The binder covers a patch of beta sheet on the bacterial small ribosomal subunit protein bS6, along with one side of a neighboring helix. Valines, leucines and aromatic rings share this surface with charged side chains, many of them lysines.

Target sequence: MRVYELVLVLKTSLSETNRKKLLETIKGFLPDFKIVKEEEWGQKPLAYSITREIAGYYLNWVFELKGELPKDFEKKLITNDNILRHLLLKKK

Starting design, an 87-residue helical minibinder: SPEERAALESLGNIVADGLAIVRAFEASGRLATAEKIKSVFREVLEALRSGASFASVRNDYFGNLPPPANPPKSREELIRRIEELLQ

Here is the predicted structure of the unmutated complex.
């Protein structure tokens, strides 16, 4: 079992409904995981511009995963147009 | 080697995203969260300065991410980018 921290920065143009749907979709990429901590900070200015965006919706998860991280997990994140940026950290 | 070059490029992408995220948390007053992220990168920096392979650092601390458009070309350049993040 391995612990991960994932920070997500999402487009602010997402409605609350569509943001919740996106988060459930991302959770669906992970088999047999357990959320240890989930924090949402909401809309914040971007310190650096990403394409033409000047703000992002910030949240982070700390989660446990029984198996290995799926090889295509981060690729699925970077190919989603509504995810501006992410950071995935492994706990040693 | 090709594996090490790919790992170096992947780490560059990870550092670019980490820098942006840390700066956003600092700007919003979330200093404890920014410091937690920086703590991981301090460990990475010490490992790199001690000569750890890029693949081992990526595997120990991060996921596998495709390289960015402007990857670092050397260990020293990667170190400088992490030092910037830690400021």
């Amino acid at each position: 079992m391995r612990v991960y921290e994932l920070v997500l920065v999402l487009k602010t143009s997402l409605s609350e409904t569509n943001r919740k749907k996106l988060l459930e979709t991302i959770k669906g990429f992970l088999p047999d995981f357990k959320i240890v901590k989930e924090e949402e900070w909401g809309q914040k200015p971007l310190a650096y511009s990403i394409t033409r965006e000047i703000a992002g919706y910030y949240l982070n998860w700390v989660f446990e995963l029984k198996g290995e991280l799926p090889k295509d997990f981060e690729k699925k994140l970077i190919t989603n147009d509504n995810i501006l940026r992410h950071l995935l950290l492994k706990k040693k | 080697s090709p594996e090490e070059r790919a790992a170096l490029e992947s780490l560059g992408n990870i550092v670019a995203d980490g820098l942006a995220i840390v700066r956003a948390f600092e700007a919003s007053g979330r200093l404890a969260t920014a410091e937690k992220i920086k703590s991981v990168f301090r460990e990475v920096l010490e490992a790199l300065r001690s000569g750890a392979s890029f693949a081992s650092v990526r595997n120990d601390y991060f996921g596998n991410l495709p390289p960015p458009a402007n990857p670092p070309k050397s260990r020293e350049e990667l170190i400088r980018r992490i030092e910037e993040l830690l400021q």

All structures and binding outcomes here are computed predictions, not measurements. Each variant is made from, and compared with, the baseline, meaning the best design so far. Changed residues are always the binder's, and the partners they touch are the target's.

## Variant 1

A24->P, F25->S and F62->L come together. A24 rests on target Y58, F25 on V7, W41 and Y58, and F62 on L89. Predicted binding is reduced, and the binder's placement becomes uncertain. Losing two aromatic rings and putting proline in a helix could each contribute.

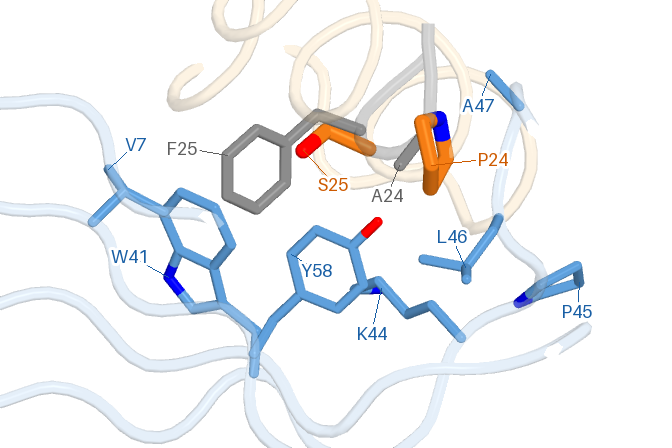
A24->P and F25->S near target V7, W41 and Y58, with old side chains gray, new ones orange and target residues blue. Each close-up shows one of several predicted models, with close polar atoms joined by dashes; the description keeps to bonds found in a majority of the models.

## Variant 2

Next come D17->W, R23->I and G63->V. D17 forms a salt bridge with target R85, while R23 grazes A47 and Y48, and G63 grazes E74 and L88. Predicted binding is sharply reduced, with no reliable pose to show which change is responsible.

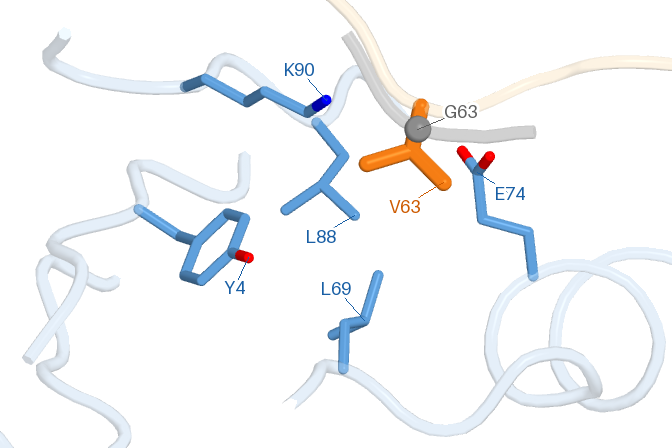
G63->V near target E74, L88 and K90.

## Variant 3

G63->K alone replaces the loop glycine beside target E74 and L88. This greatly reduces predicted binding and leaves the pose uncertain. The loop may need glycine's unusual backbone angles, or lack room for a side chain.

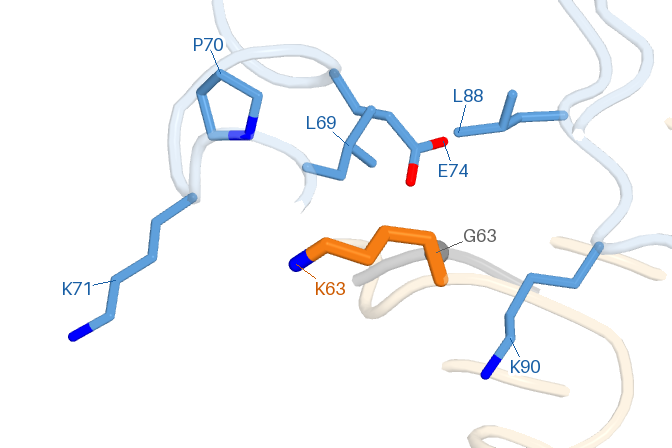
G63->K near target K71, E74, L88 and K90.

## Variant 4

D17->Q swaps the first helix's salt bridge partner for target R85 with a neutral amide. Predicted binding is greatly improved, and the change joins the baseline. Q17 lies against R85 and hydrogen bonds to it, while binder D60 gains a backbone hydrogen bond to target R2. Glutamine's extra reach may suit this spot better than aspartate's charge.

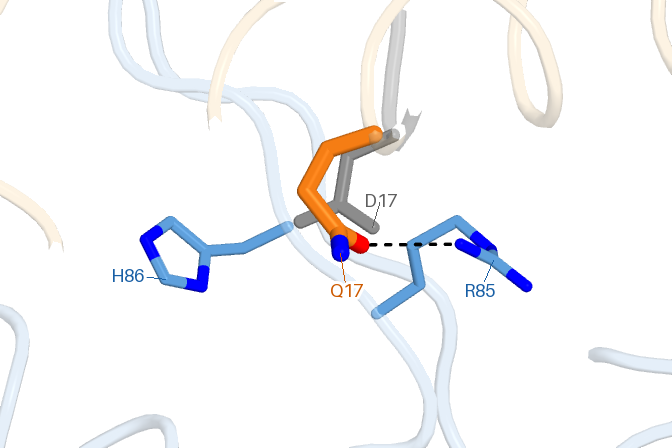
D17->Q beside target R85 and H86.

## Variant 5

This variant combines I37->M, G63->T and N64->R. I37 brushes target L87, G63 brushes E74 and L88, and N64's backbone hydrogen bonds to E74. Predicted binding is much reduced, and no dependable pose emerges. Losing the glycine is a plausible cause, since G63->K was costly by itself.

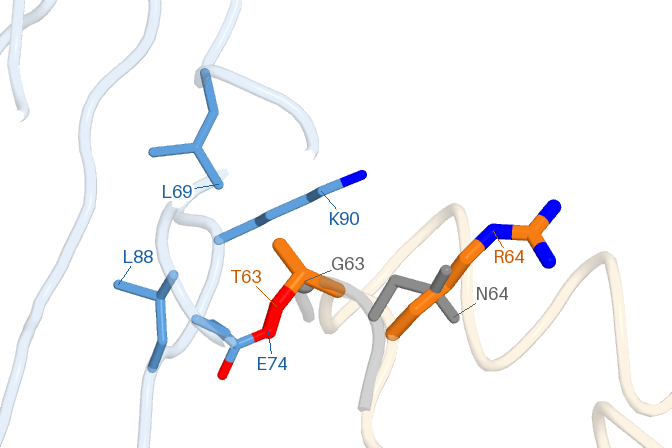
G63->T and N64->R near target E74, L88 and K90.

## Variant 6

N59->Y and N64->H alter residues whose backbones bond to target K90 and E74, respectively, and P66->I replaces a proline lying on I78. Together they strongly reduce predicted binding. The binder cannot be placed reliably, perhaps because this stretch loses its shape.

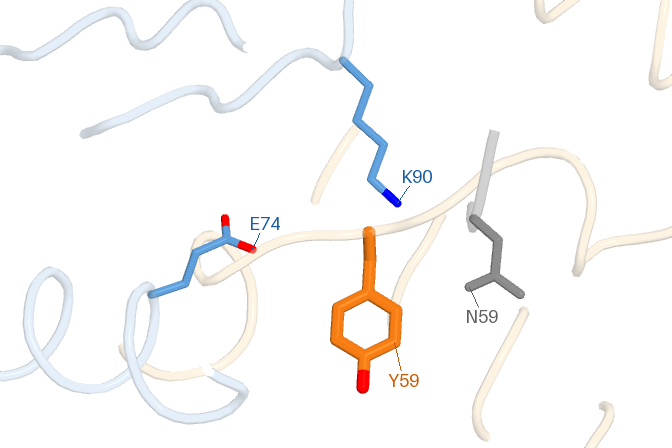
N59->Y laid onto the baseline pose, near target E74 and K90.

## Variant 7

F41->R replaces a second-helix ring that sits against target L87. Predicted binding is heavily reduced, with no clear docking position. A charged group is probably hard to bury against leucine, and may also disturb the binder's own core.

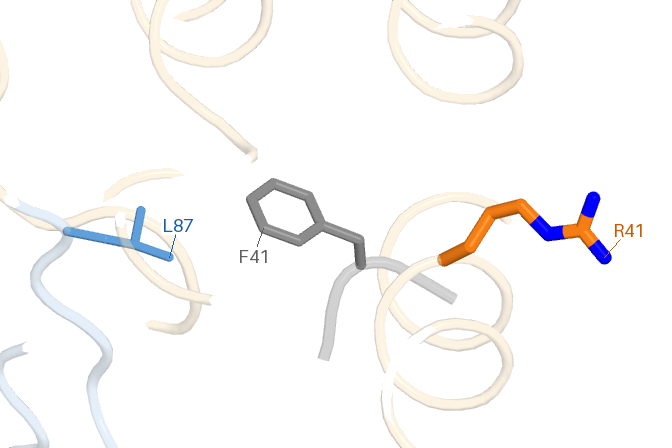
F41->R laid onto the baseline pose, beside target L87.

## Variant 8

L65->E changes a loop leucine that leans on E74 and I78 of the target helix. The result is a large reduction in predicted binding. E65 hydrogen bonds to target H86 but leaves I78, and binder A20 loses target Y48. The new carboxylate also lies close to E74, making charge repulsion a likely cause.

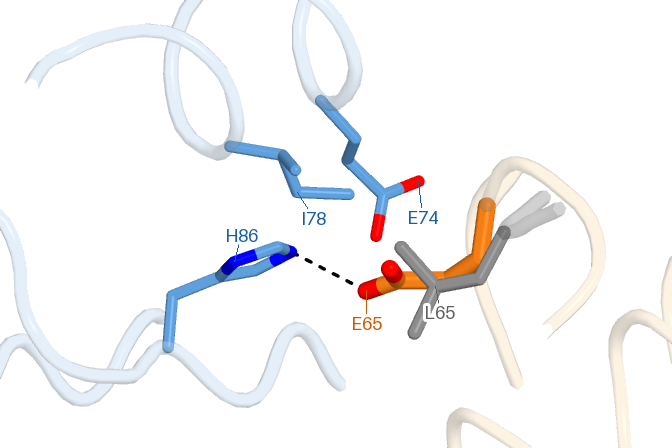
L65->E among target E74, I78 and H86.

## Variant 9

D60->E lengthens a residue whose backbone bonds to target R2. Predicted binding is essentially unchanged, so the baseline keeps D60. The bond survives, as expected for a backbone contact, and binder Y61 stops resting on target K92 at little apparent cost.

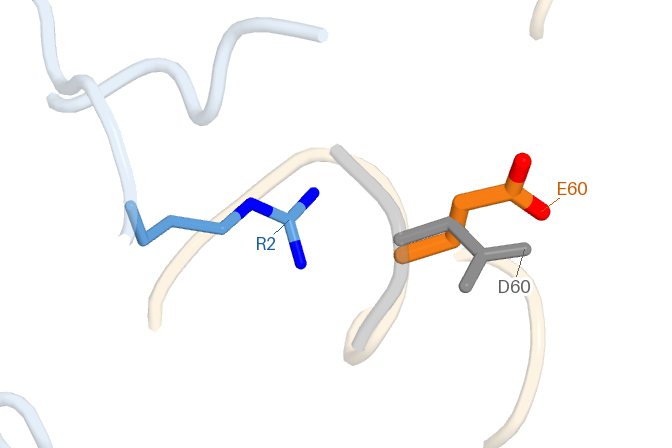
D60->E beside target R2.

## Variant 10

L65->Q puts an amide in place of the leucine touching target E74 and I78. With predicted binding about unchanged, L65 stays. Q65 hydrogen bonds to the backbone and side chain of target H86, while binder I21 loses target L87. The new bonds may offset lost packing, and the contrast with glutamate suggests that charge was the problem there.

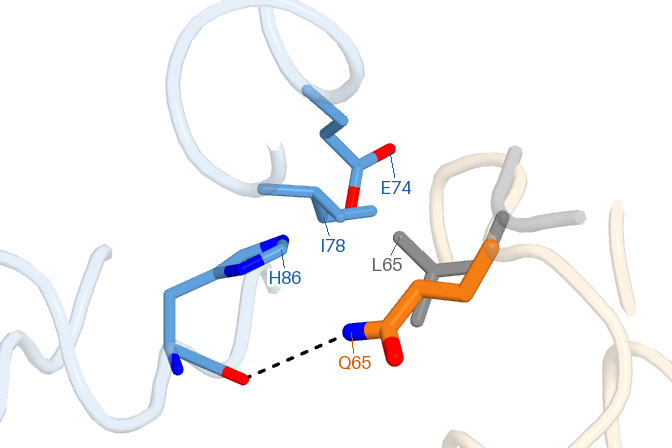
L65->Q among target E74, I78 and H86.

## Variant 11

Here the changes are T33->R, K36->R and Y61->G. T33 skims target W41, and K36 forms a salt bridge with E5. Y61 pairs backbone to backbone with K90 and both touches and hydrogen bonds to K92. Predicted binding is greatly reduced, and the pose is unresolved. Glycine may loosen the backbone pairing, though the three effects cannot be separated.

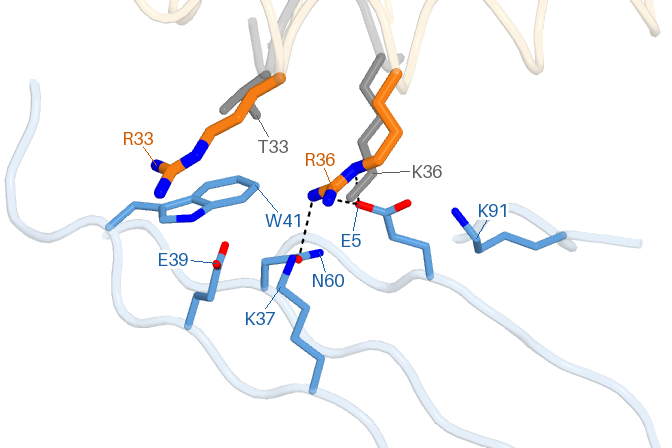
T33->R and K36->R near target E5, E39 and W41.

## Variant 12

N64->D adds a negative charge where the backbone bonds to target E74. It leaves predicted binding roughly unchanged and is not kept. D64 makes the same bond, which presumably depends little on the side chain.

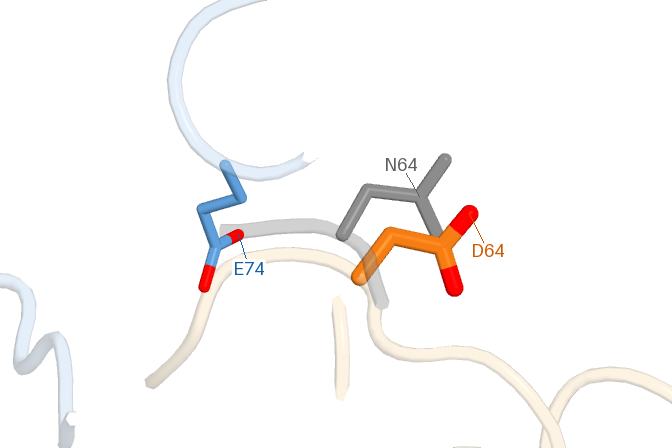
N64->D beside target E74.

## Variant 13

T33->I replaces a small polar residue that only just reaches target W41. Predicted binding is improved, and I33 is carried forward. It settles against target W41 and N60, probably giving the tryptophan a better nonpolar partner. Binder K36 also ends up near the like-charged target K91.

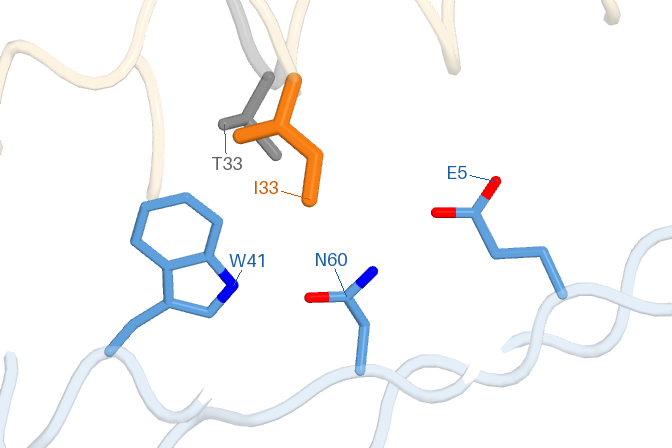
T33->I near target E5, W41 and N60.

## Variant 14

Y61->D changes the residue paired with target K90 through its backbone. Predicted binding is steeply reduced, with no trustworthy pose. The backbone contact alone does not explain this, but the ring may help hold the segment in position.

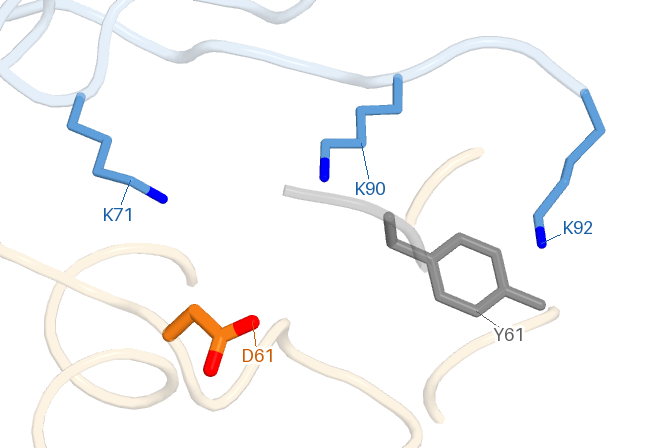
Y61->D laid onto the baseline pose, near target K71, K90 and K92.

## Variant 15

L65->M exchanges the leucine on target E74 and I78 for a more flexible nonpolar residue. Predicted binding is effectively unchanged, and the baseline stands. M65 touches H86 and bonds to E74 through its backbone, while binder P66 gains target E74 and K75. The trade appears to be even.

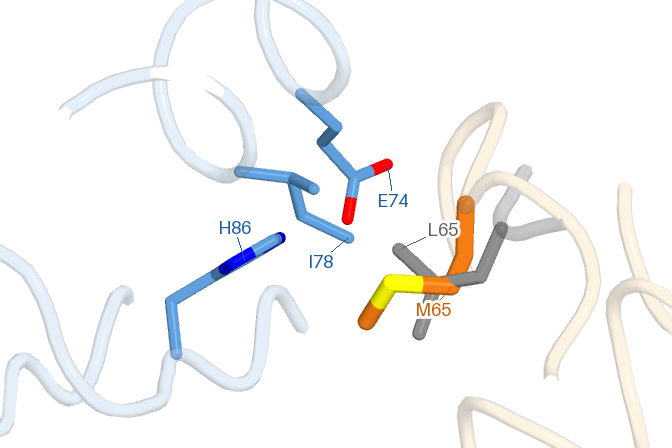
L65->M among target E74, I78 and H86.

## Variant 16

F62->S removes a ring lying on target L89, at a residue whose backbone bonds to K90. This reduces predicted binding severely. S62 only grazes L88 and K90, and binder I21, F25 and R30 lose target V9, V7 and W41, respectively. Those distant losses suggest that the ring helps seat the whole binder.

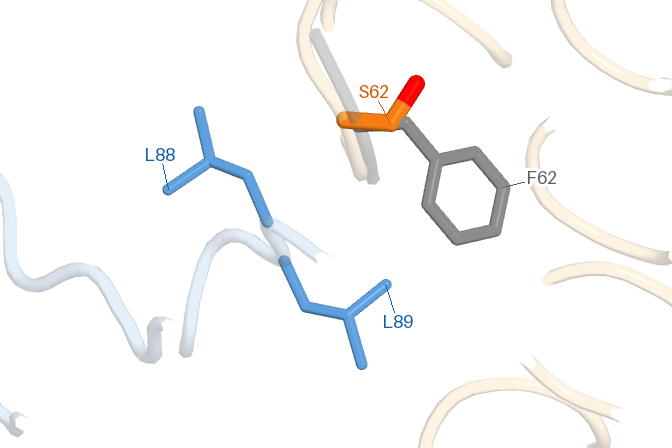
F62->S beside target L88 and L89.

## Variant 17

R30->D, I33->R and L65->M are combined. R30 rests on target W41 near the like-charged K44, I33 touches W41 and N60, and L65 touches E74 and I78. Predicted binding is improved, and all three changes are kept.

D30 forms a salt bridge with K44, and R33 lies on W41, though close to K44's positive charge. M65 contacts I78 and H86 and bonds to E74 through its backbone. Binder P66 gains target E74 and K75, while binder I21 loses R85 and L87, and F25 loses V7. Turning repulsion into attraction at K44 is a plausible reason for the gain, but no variant isolates it.

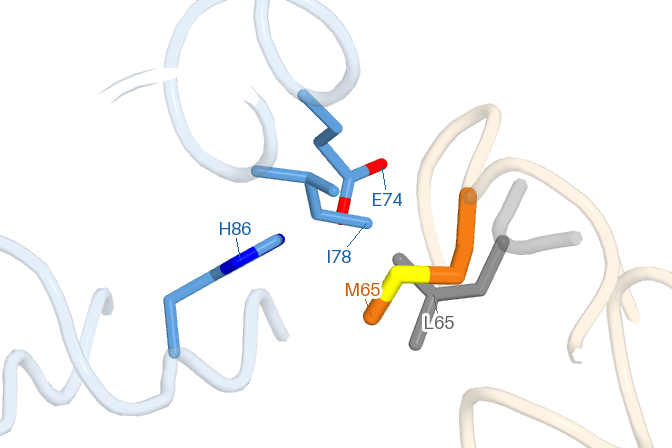
L65->M beside target E74, I78 and H86.

## What the target wants

The best design is variant 17, whose predicted binding is greatly improved over the start. Overall it carries D17->Q, R30->D, T33->R and L65->M.

Final sequence: SPEERAALESLGNIVAQGLAIVRAFEASGDLARAEKIKSVFREVLEALRSGASFASVRNDYFGNMPPPANPPKSREELIRRIEELLQ

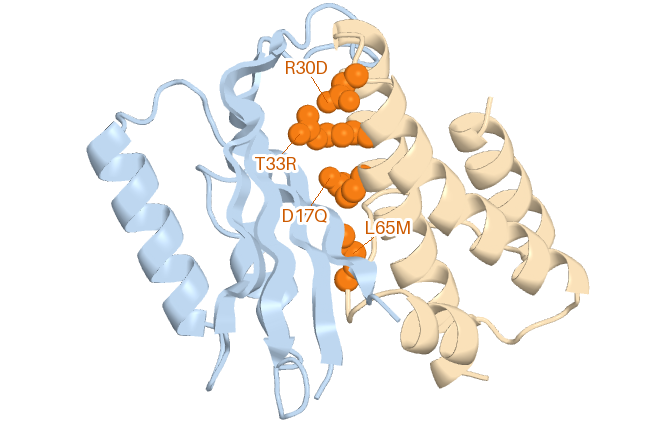
The final complex, with the target pale blue, the binder pale orange and side chains that differ from the start as orange spheres.

The predictions favor a nonpolar center over the sheet: binder I21 on target V7 and V9, F25 on W41 and Y58, I37 and F41 on L87, and V40 and F62 on L89. Single changes support keeping the binder's rings at 41, 61 and 62 and its glycine at 63. The last three sit in a stretch that makes backbone hydrogen bonds to target K90 and E74.

Around that center, they favor glutamine at binder position 17 facing target R85. Near target W41 and K44, they favor isoleucine at binder 33 or, better still, the combination of D30 and R33, seen alongside M65. Binder position 65 accepts leucine, methionine or glutamine, and conservative swaps at 60 and 64 matter little. The choices predicted to be worth avoiding are arginine at 41, aspartate at 61, serine at 62, a bulkier residue at 63, and a negative charge at 65 beside target E74.